# Designing a minibinder for a DNA-binding ferritin-like protein

The target is the DNA-binding ferritin-like protein (oxidative damage protectant).

Target sequence: MSSVIKQLQEIQADSHILYVTFHNYHWNVKGMQFFPVHEMTEKLYDAMSEVFDDTAERILQLGGTPLVTLSEIMAKTTLKEESKNSFDAVAVIGNVVKALEKMLAQWSTLSKLAEEVRDTTTMNMADDKVAEIEKQLWMYKATLA

Starting binder: SNMTAEEFIQFFYGYYADNFKKLLEEGLSEDEAIEVLAKDGGFSTPQLKQVLRDHVKAIYNAQ

Predicted structure:
């Protein structure tokens, strides 16, 4: 059970970092593709906000303590912040693919850890996210293939 | 609720197809127009330039 809570905390932290990073892409993508990338990244950061809330609430349901300060988030995140403030469209899509591949691995790990302790609810939550991300990756990779 | 890959591709490359048309109307060759779009979007490899060309021309030719 503590390994499930630790994995949920990692996803919670990384979702907040991606919330910020996807806003950076949302504001700072340059060129003729500004509008479609602007809309794409908005849907992505809204999804990260939802993940942040859902993981925190699941941790509470399991009797754990969610991350509640920026210091705690920075201590647990596996991601580096994005400090560049200008991107072309291909760079944004490529970076989104890399971020989603990492989140896919994190959710897949959560599913496995939850299964090992018979936490069917967390396993189902993780499996739903795996399916969602696999569809997104297929779509974004197809855009550049 | 989510966009299909084909719908996103039309959405994303539709903006480039519009600009491709304008660049041709300004007198650029197709190759020159694709190079302008490639630089704008960061399609920096021959593979990426071919992906851009294929999507843009498919949309342009369907109009």
């Amino acid at each position: 059970m503590s390994s499930v809570i630790k994995q949920l905390q990692e996803i919670q932290a990384d979702s907040h970092i991606l919330y910020v990073t996807f806003h950076n892409y949302h504001w700072n993508v340059k060129g003729m593709q500004f509008f479609p990338v602007h809309e794409m990244t908005e849907k992505l950061y809204d999804a990260m906000s939802e993940v942040f809330d859902d993981t925190a609430e699941r941790i509470l349901q399991l009797g754990g303590t969610p991350l509640v300060t920026l210091s705690e988030i920075m201590a647990k995140t596996t991601l580096k912040e994005e400090s560049k403030n200008s991107f072309d469209a291909v760079a944004v899509i490529g970076n989104v693919v890399k971020a989603l591949e990492k989140m896919l691995a994190q959710w897949s790990t959560l599913s496995k850890l939850a299964e090992e302790v018979r936490d069917t609810t967390t396993m189902n939550m993780a499996d739903d996210k795996v399916a969602e991300i696999e569809k997104q990756l297929w779509m974004y990779k197809a855009t550049l293939a | 609720s989510n966009m299909t890959a084909e719908e996103f591709i039309q959405f994303f490359y539709g903006y480039y197809a519009d600009n491709f048309k304008k660049l041709l109307e300004e007198g650029l060759s197709e190759d020159e127009a694709i190079e302008v779009l490639a630089k704008d979007g960061g399609f920096s490899t021959p593979q990426l330039k071919q992906v851009l060309r294929d999507h843009v021309k498919a949309i342009y030719n369907a109009q």

All structures and effects described here come from a structure prediction model, not from measurement, and real binding may differ.

## The first helix and its surroundings

What happens with I9->M/Y13->S, in the binder's first helix? The variant is predicted to be very harmful, so the starting design remains the baseline. There, I9 rests against target A142 and T143, while Y13 contacts T143 and hydrogen-bonds to its backbone. The variant cannot be placed reliably on the target. Serine may be too short to make tyrosine's bond, but either substitution could be responsible.

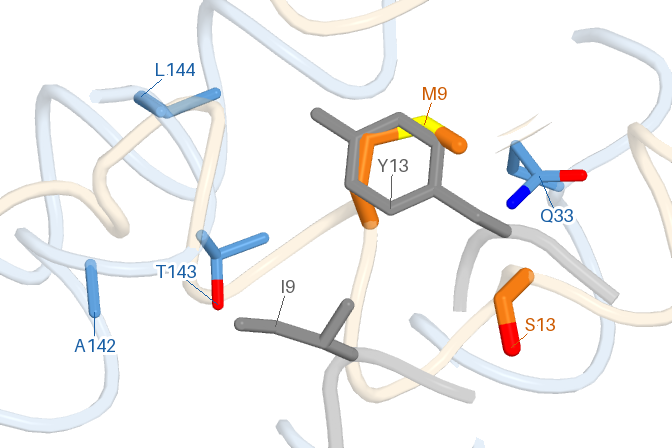
I9->M/Y13->S overlaid on the baseline pose near target Q33, A142, T143 and L144, with old side chains gray, new ones orange and target residues blue. In every panel, a dashed line is a polar contact in that particular model; the description keeps to bonds found in a majority of the models.

How does T4->R/F8->M fare? It is predicted to bind far more weakly. Binder T4, in the opening loop, only grazes target M139, but the F8 ring on the first helix sits among target M40, M139, Y140 and T143. The variant has no dependable binding mode, perhaps because flexible methionine fills this largely hydrophobic site poorly, though the arginine may contribute.

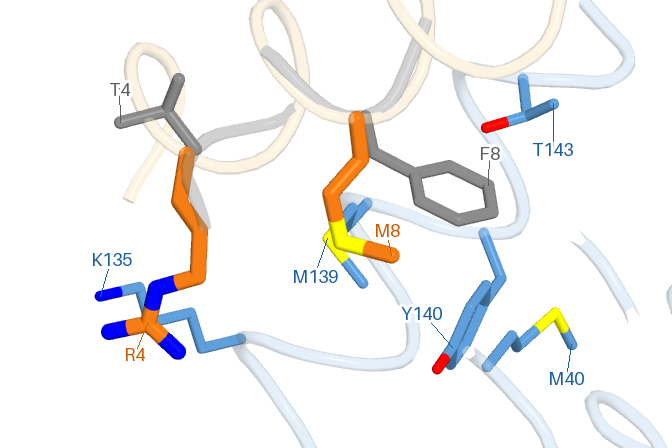
T4->R/F8->M overlaid on the baseline pose near target M40, K135, M139, Y140 and T143.

What about T4->S/Q10->N? This pair is predicted to be neutral and is not kept. Binder S4 brushes target M139 as threonine does, and neither residue at position 10 has a lasting target contact. Conservative polar swaps seem to matter little here.

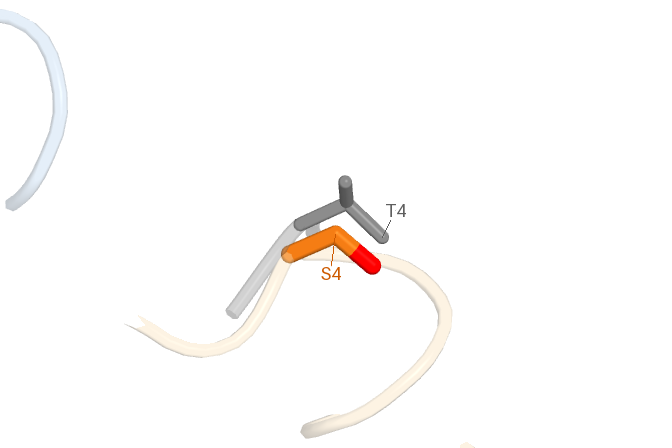
T4->S, with no target residue near enough to be drawn.

Does L37->K/G42->E, in the second helix and the following loop, change the picture? The predicted effect is strongly negative. In the baseline, binder L37 lies against target M32, and G42 skims target D88 and V90. The variant finds no clear placement. Lysine may spoil a hydrophobic contact, or glutamate may be repelled by D88; the pair cannot separate these possibilities.

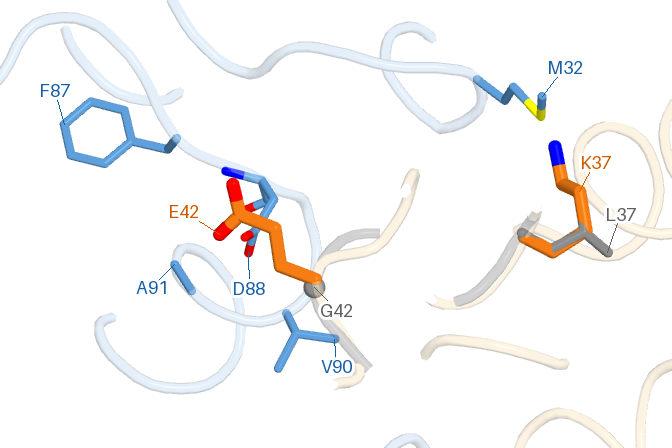
L37->K/G42->E overlaid on the baseline pose near target M32, F87, D88, V90 and A91.

What follows from T4->Y/F8->L? It is predicted to be highly deleterious. The light contact of binder T4 and the hydrophobic cluster around F8 give way to an uncertain arrangement. Leucine is nonpolar but lacks a broad ring, which may matter even though the tyrosine cannot be ruled out as a cause.

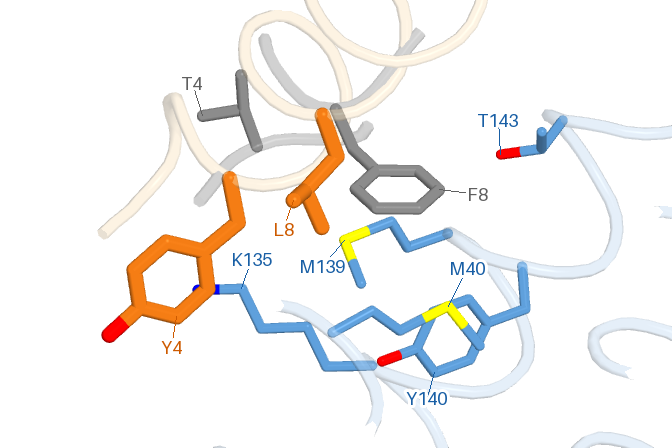
T4->Y/F8->L overlaid on the baseline pose near target M40, K135, M139, Y140 and T143.

How does the third helix respond to Q47->S/L48->I? The variant is predicted to bind more weakly. Binder position 47 has no persistent target contact before or after, and both L48 and I48 graze target V90 and L144. The contacts do not explain the loss.

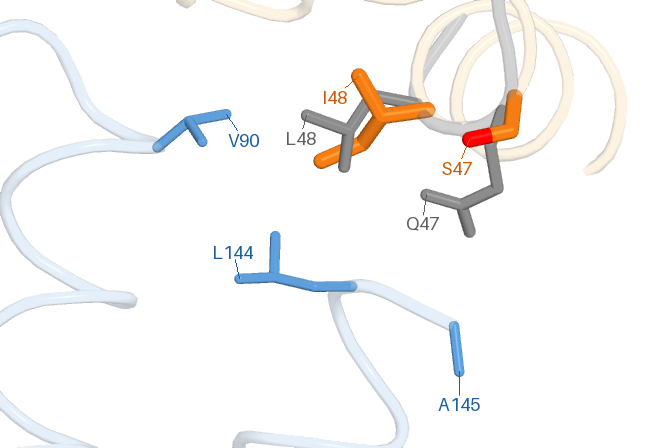
Q47->S/L48->I near target V90, L144 and A145.

## Along the binding face of the helices

What does F8->W/Y16->L do in the first helix? It is predicted to bind more tightly and becomes the baseline. Binder W8 retains contact with target M40, M139 and Y140, reaches P36 and hydrogen-bonds to T143. L16 meets target M32 and Q33 as tyrosine does. Elsewhere, binder I9 loses its packing with target A142, and Y13 with target T143. Tryptophan's larger ring and NH donor plausibly suit a hydrophobic site bordered by threonine, but the gain belongs to the pair.

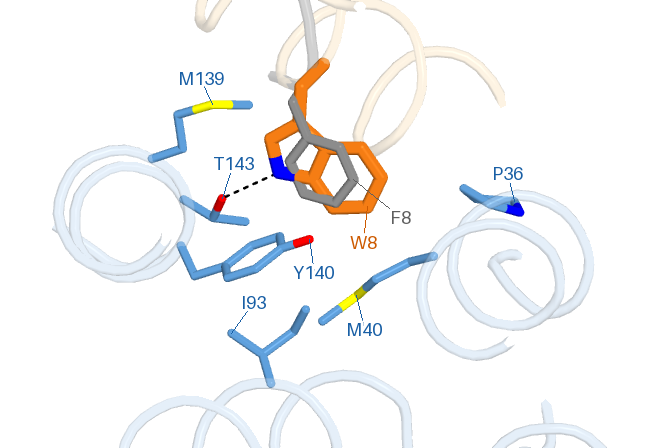
F8->W among target P36, M40, I93, M139, Y140 and T143.

What comes of G41->I, in the second helix? It is predicted to be very harmful. Binder G41 forms backbone-to-backbone hydrogen bonds with target A89 and V90, whereas the variant has no reliable position on the target. Such a close approach of main chains probably leaves no room for a branched side chain.

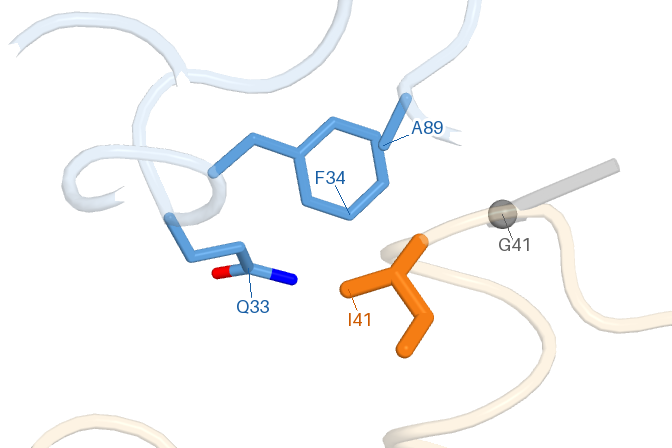
G41->I near target Q33, F34 and A89.

And W8->T, back on the first helix? Binding is predicted to be far weaker. Tryptophan spans target P36, M40, M139 and Y140 and bonds to T143; with threonine, no convincing complex forms. Threonine can also hydrogen-bond, so this single substitution suggests that bulk and reach matter, in keeping with the methionine and leucine variants.

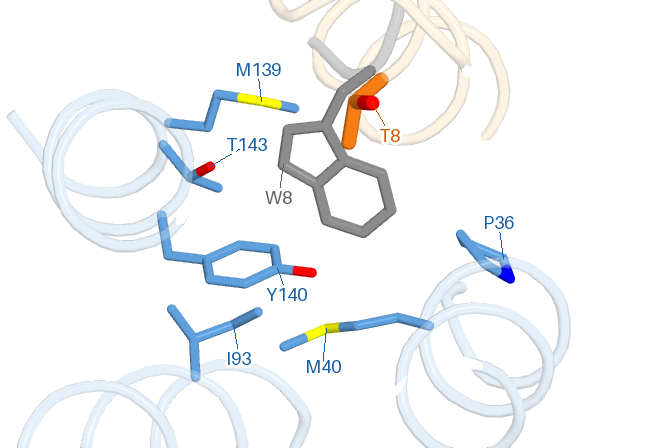
W8->T overlaid on the baseline pose near target P36, M40, I93, M139, Y140 and T143.

Does L16->I make a difference? It is predicted to be harmless but no improvement, so leucine stays. Isoleucine gives up target M32, retains Q33 and adds a backbone hydrogen bond to it, while binder I9 shifts from target T143 to A142. These small trades appear to cancel.

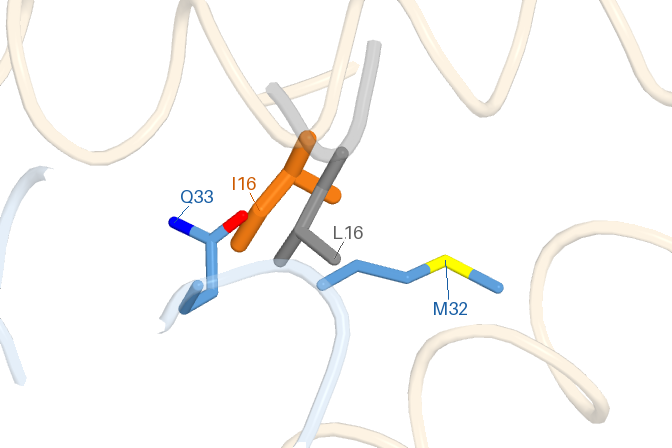
L16->I beside target M32 and Q33.

What happens with A5->F, near the start of the first helix? The predicted effect is positive, and F5 joins the baseline. Alanine contacts only target W138, while phenylalanine also reaches M139 and A142. The ring probably covers nonpolar surface that a methyl group leaves exposed.

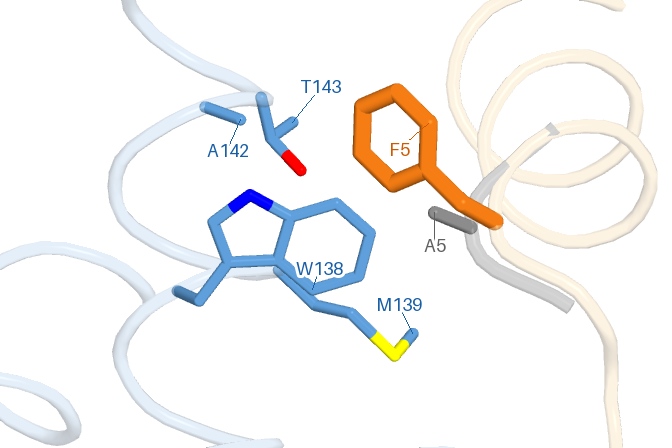
A5->F beside target W138, M139, A142 and T143.

How does H55->R, in the third helix, turn out? It is predicted to be beneficial and is carried forward. Histidine only brushes target T143, whereas arginine hydrogen-bonds to the backbone of target A142. Its length and donor groups likely suit a carbonyl near the end of a target helix. The gain comes even though binder F5 loses target W138 and W8 loses target M139.

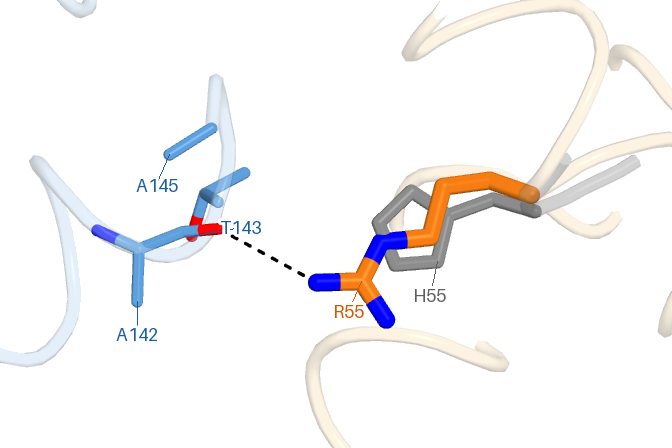
H55->R near target A142, T143 and A145.

What should we expect from G41->F/L48->I? The pair is predicted to be highly deleterious. In the baseline, binder G41 bonds to the backbone of target A89 and V90, and L48 now leans on target L144. The variant's placement is unresolved. Crowding at position 41 would fit the G41->I result, although L48->I also appears in an earlier unfavorable pair.

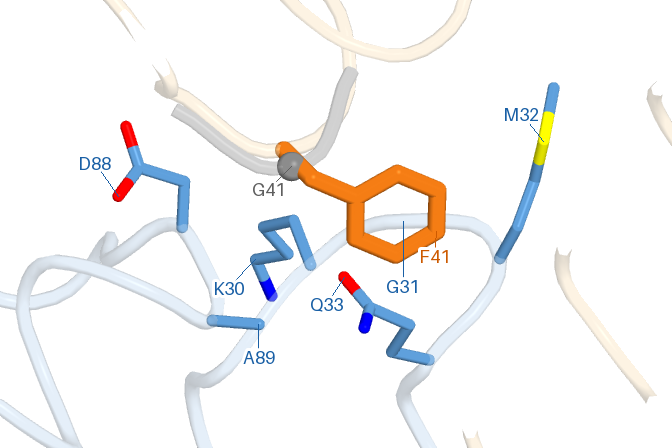
G41->F overlaid on the baseline pose near target K30, G31, M32, Q33, D88 and A89.

## Around the rim of the interface

What does S1->W do at the binder's N-terminus? It is predicted to be neutral, and serine stays. Serine grazes target K43, while tryptophan settles against target M40, K43 and M139. The added contacts bring no clear benefit, possibly because holding a flexible chain end in place has a cost.

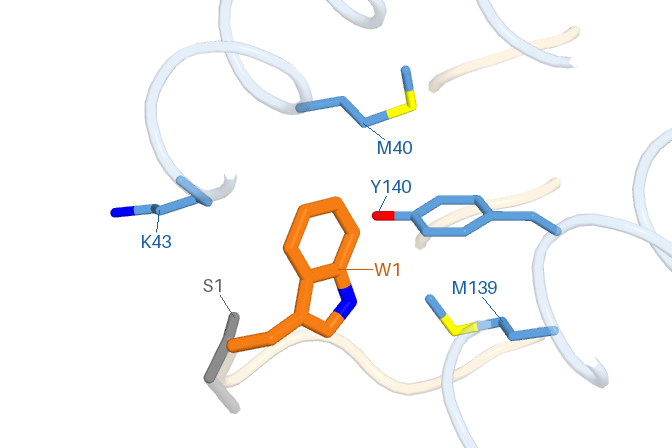
S1->W near target M40, K43, M139 and Y140.

How about Y15->D/V51->H, in the first and third helices? The variant is predicted to be harmful. Binder Y15 lies against target F35 and P36, but aspartate merely skims target M32. H51 keeps valine's contacts with target L144 and A145 and adds hydrogen bonds to the backbone of T143 and A145. Losing the aromatic contact may outweigh those bonds, though the histidine's own effect is unknown.

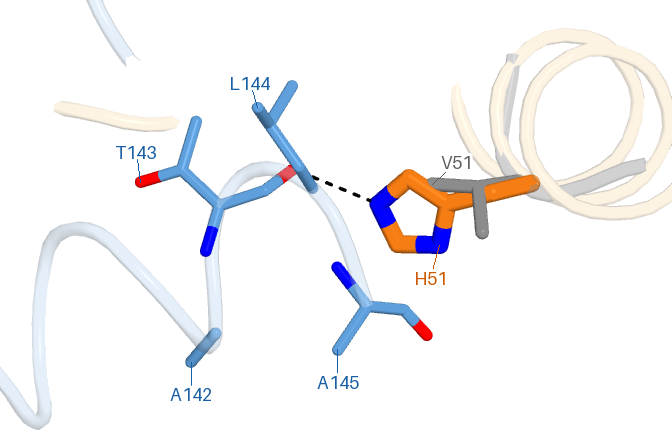
V51->H near target A142, T143, L144 and A145.

What does Y15->V do by itself? The predicted effect is large and negative. Valine contacts target M32 in place of F35 and P36. Being hydrophobic seems insufficient here: aromatic rings fit well against phenylalanine and proline, and valine probably cannot reach them.

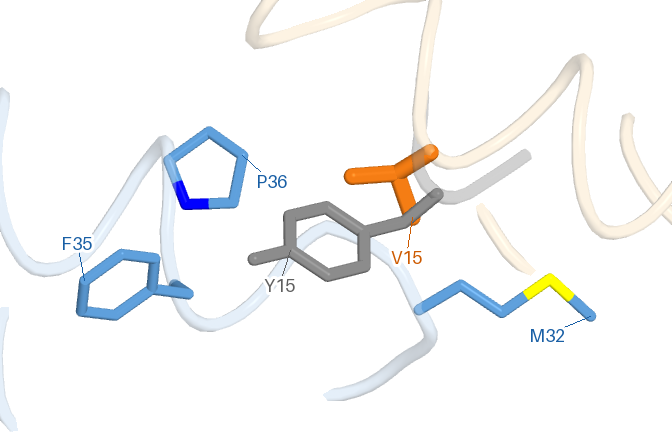
Y15->V near target M32, F35 and P36.

And G42->H, in the loop after the second helix? It is predicted to bind much more weakly. Glycine lightly touches target D88 and V90, while histidine presses against D88. Binder F5, W8 and F43 gain contacts with target W138, M139 and Q33, respectively, but binder G41 loses its backbone hydrogen bond with target A89. A side chain here may disturb that main-chain pairing, which would also fit the variant containing G42->E.

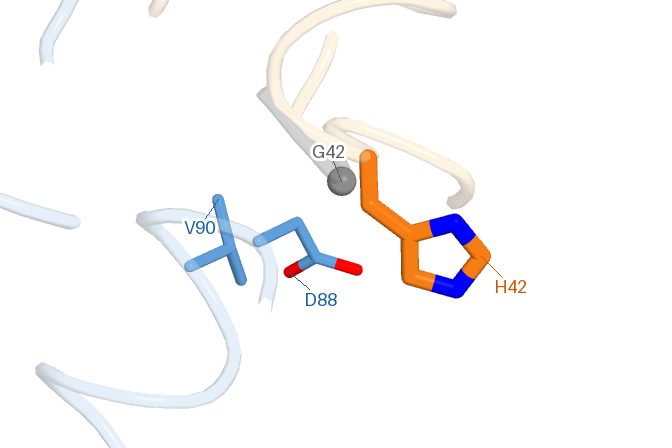
G42->H beside target D88 and V90.

## The whole interface

The best design carries A5->F/F8->W/Y16->L/H55->R. It is predicted to bind far more tightly than the start, and its interface is modelled with confidence.

Final binder: SNMTFEEWIQFFYGYLADNFKKLLEEGLSEDEAIEVLAKDGGFSTPQLKQVLRDRVKAIYNAQ

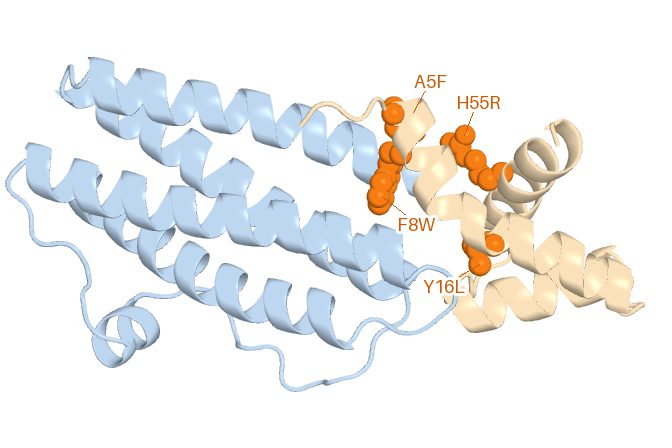
The final complex, with the target pale blue, the binder pale orange and side chains that differ from the start shown as orange spheres.

The predictions favor a binder whose first helix presents large aromatic side chains: F5 against target M139 and A142, W8 against target P36 and M40 with a hydrogen bond to T143, and Y15 against target F35 and P36. Binder F11 and F12 extend this face, though neither is varied. Leucine and isoleucine serve about equally at position 16, beside target Q33.

They also favor hydrogen bonds to the target's backbone. A long donor, R55, reaches target A142, and glycine at 41 lets the binder's main chain pair with target A89 and V90. Binder Y13 and D40 bond to the backbones of target T143 and M32, respectively, although their individual worth is untested.

The predictions argue against small or nonaromatic residues at binder positions 8 and 15, and against bulky replacements for G41 and G42. Extra contacts alone, as with W1 or H42, do not ensure tighter predicted binding; preserving the aromatic face and the close backbone pairing appears to matter more.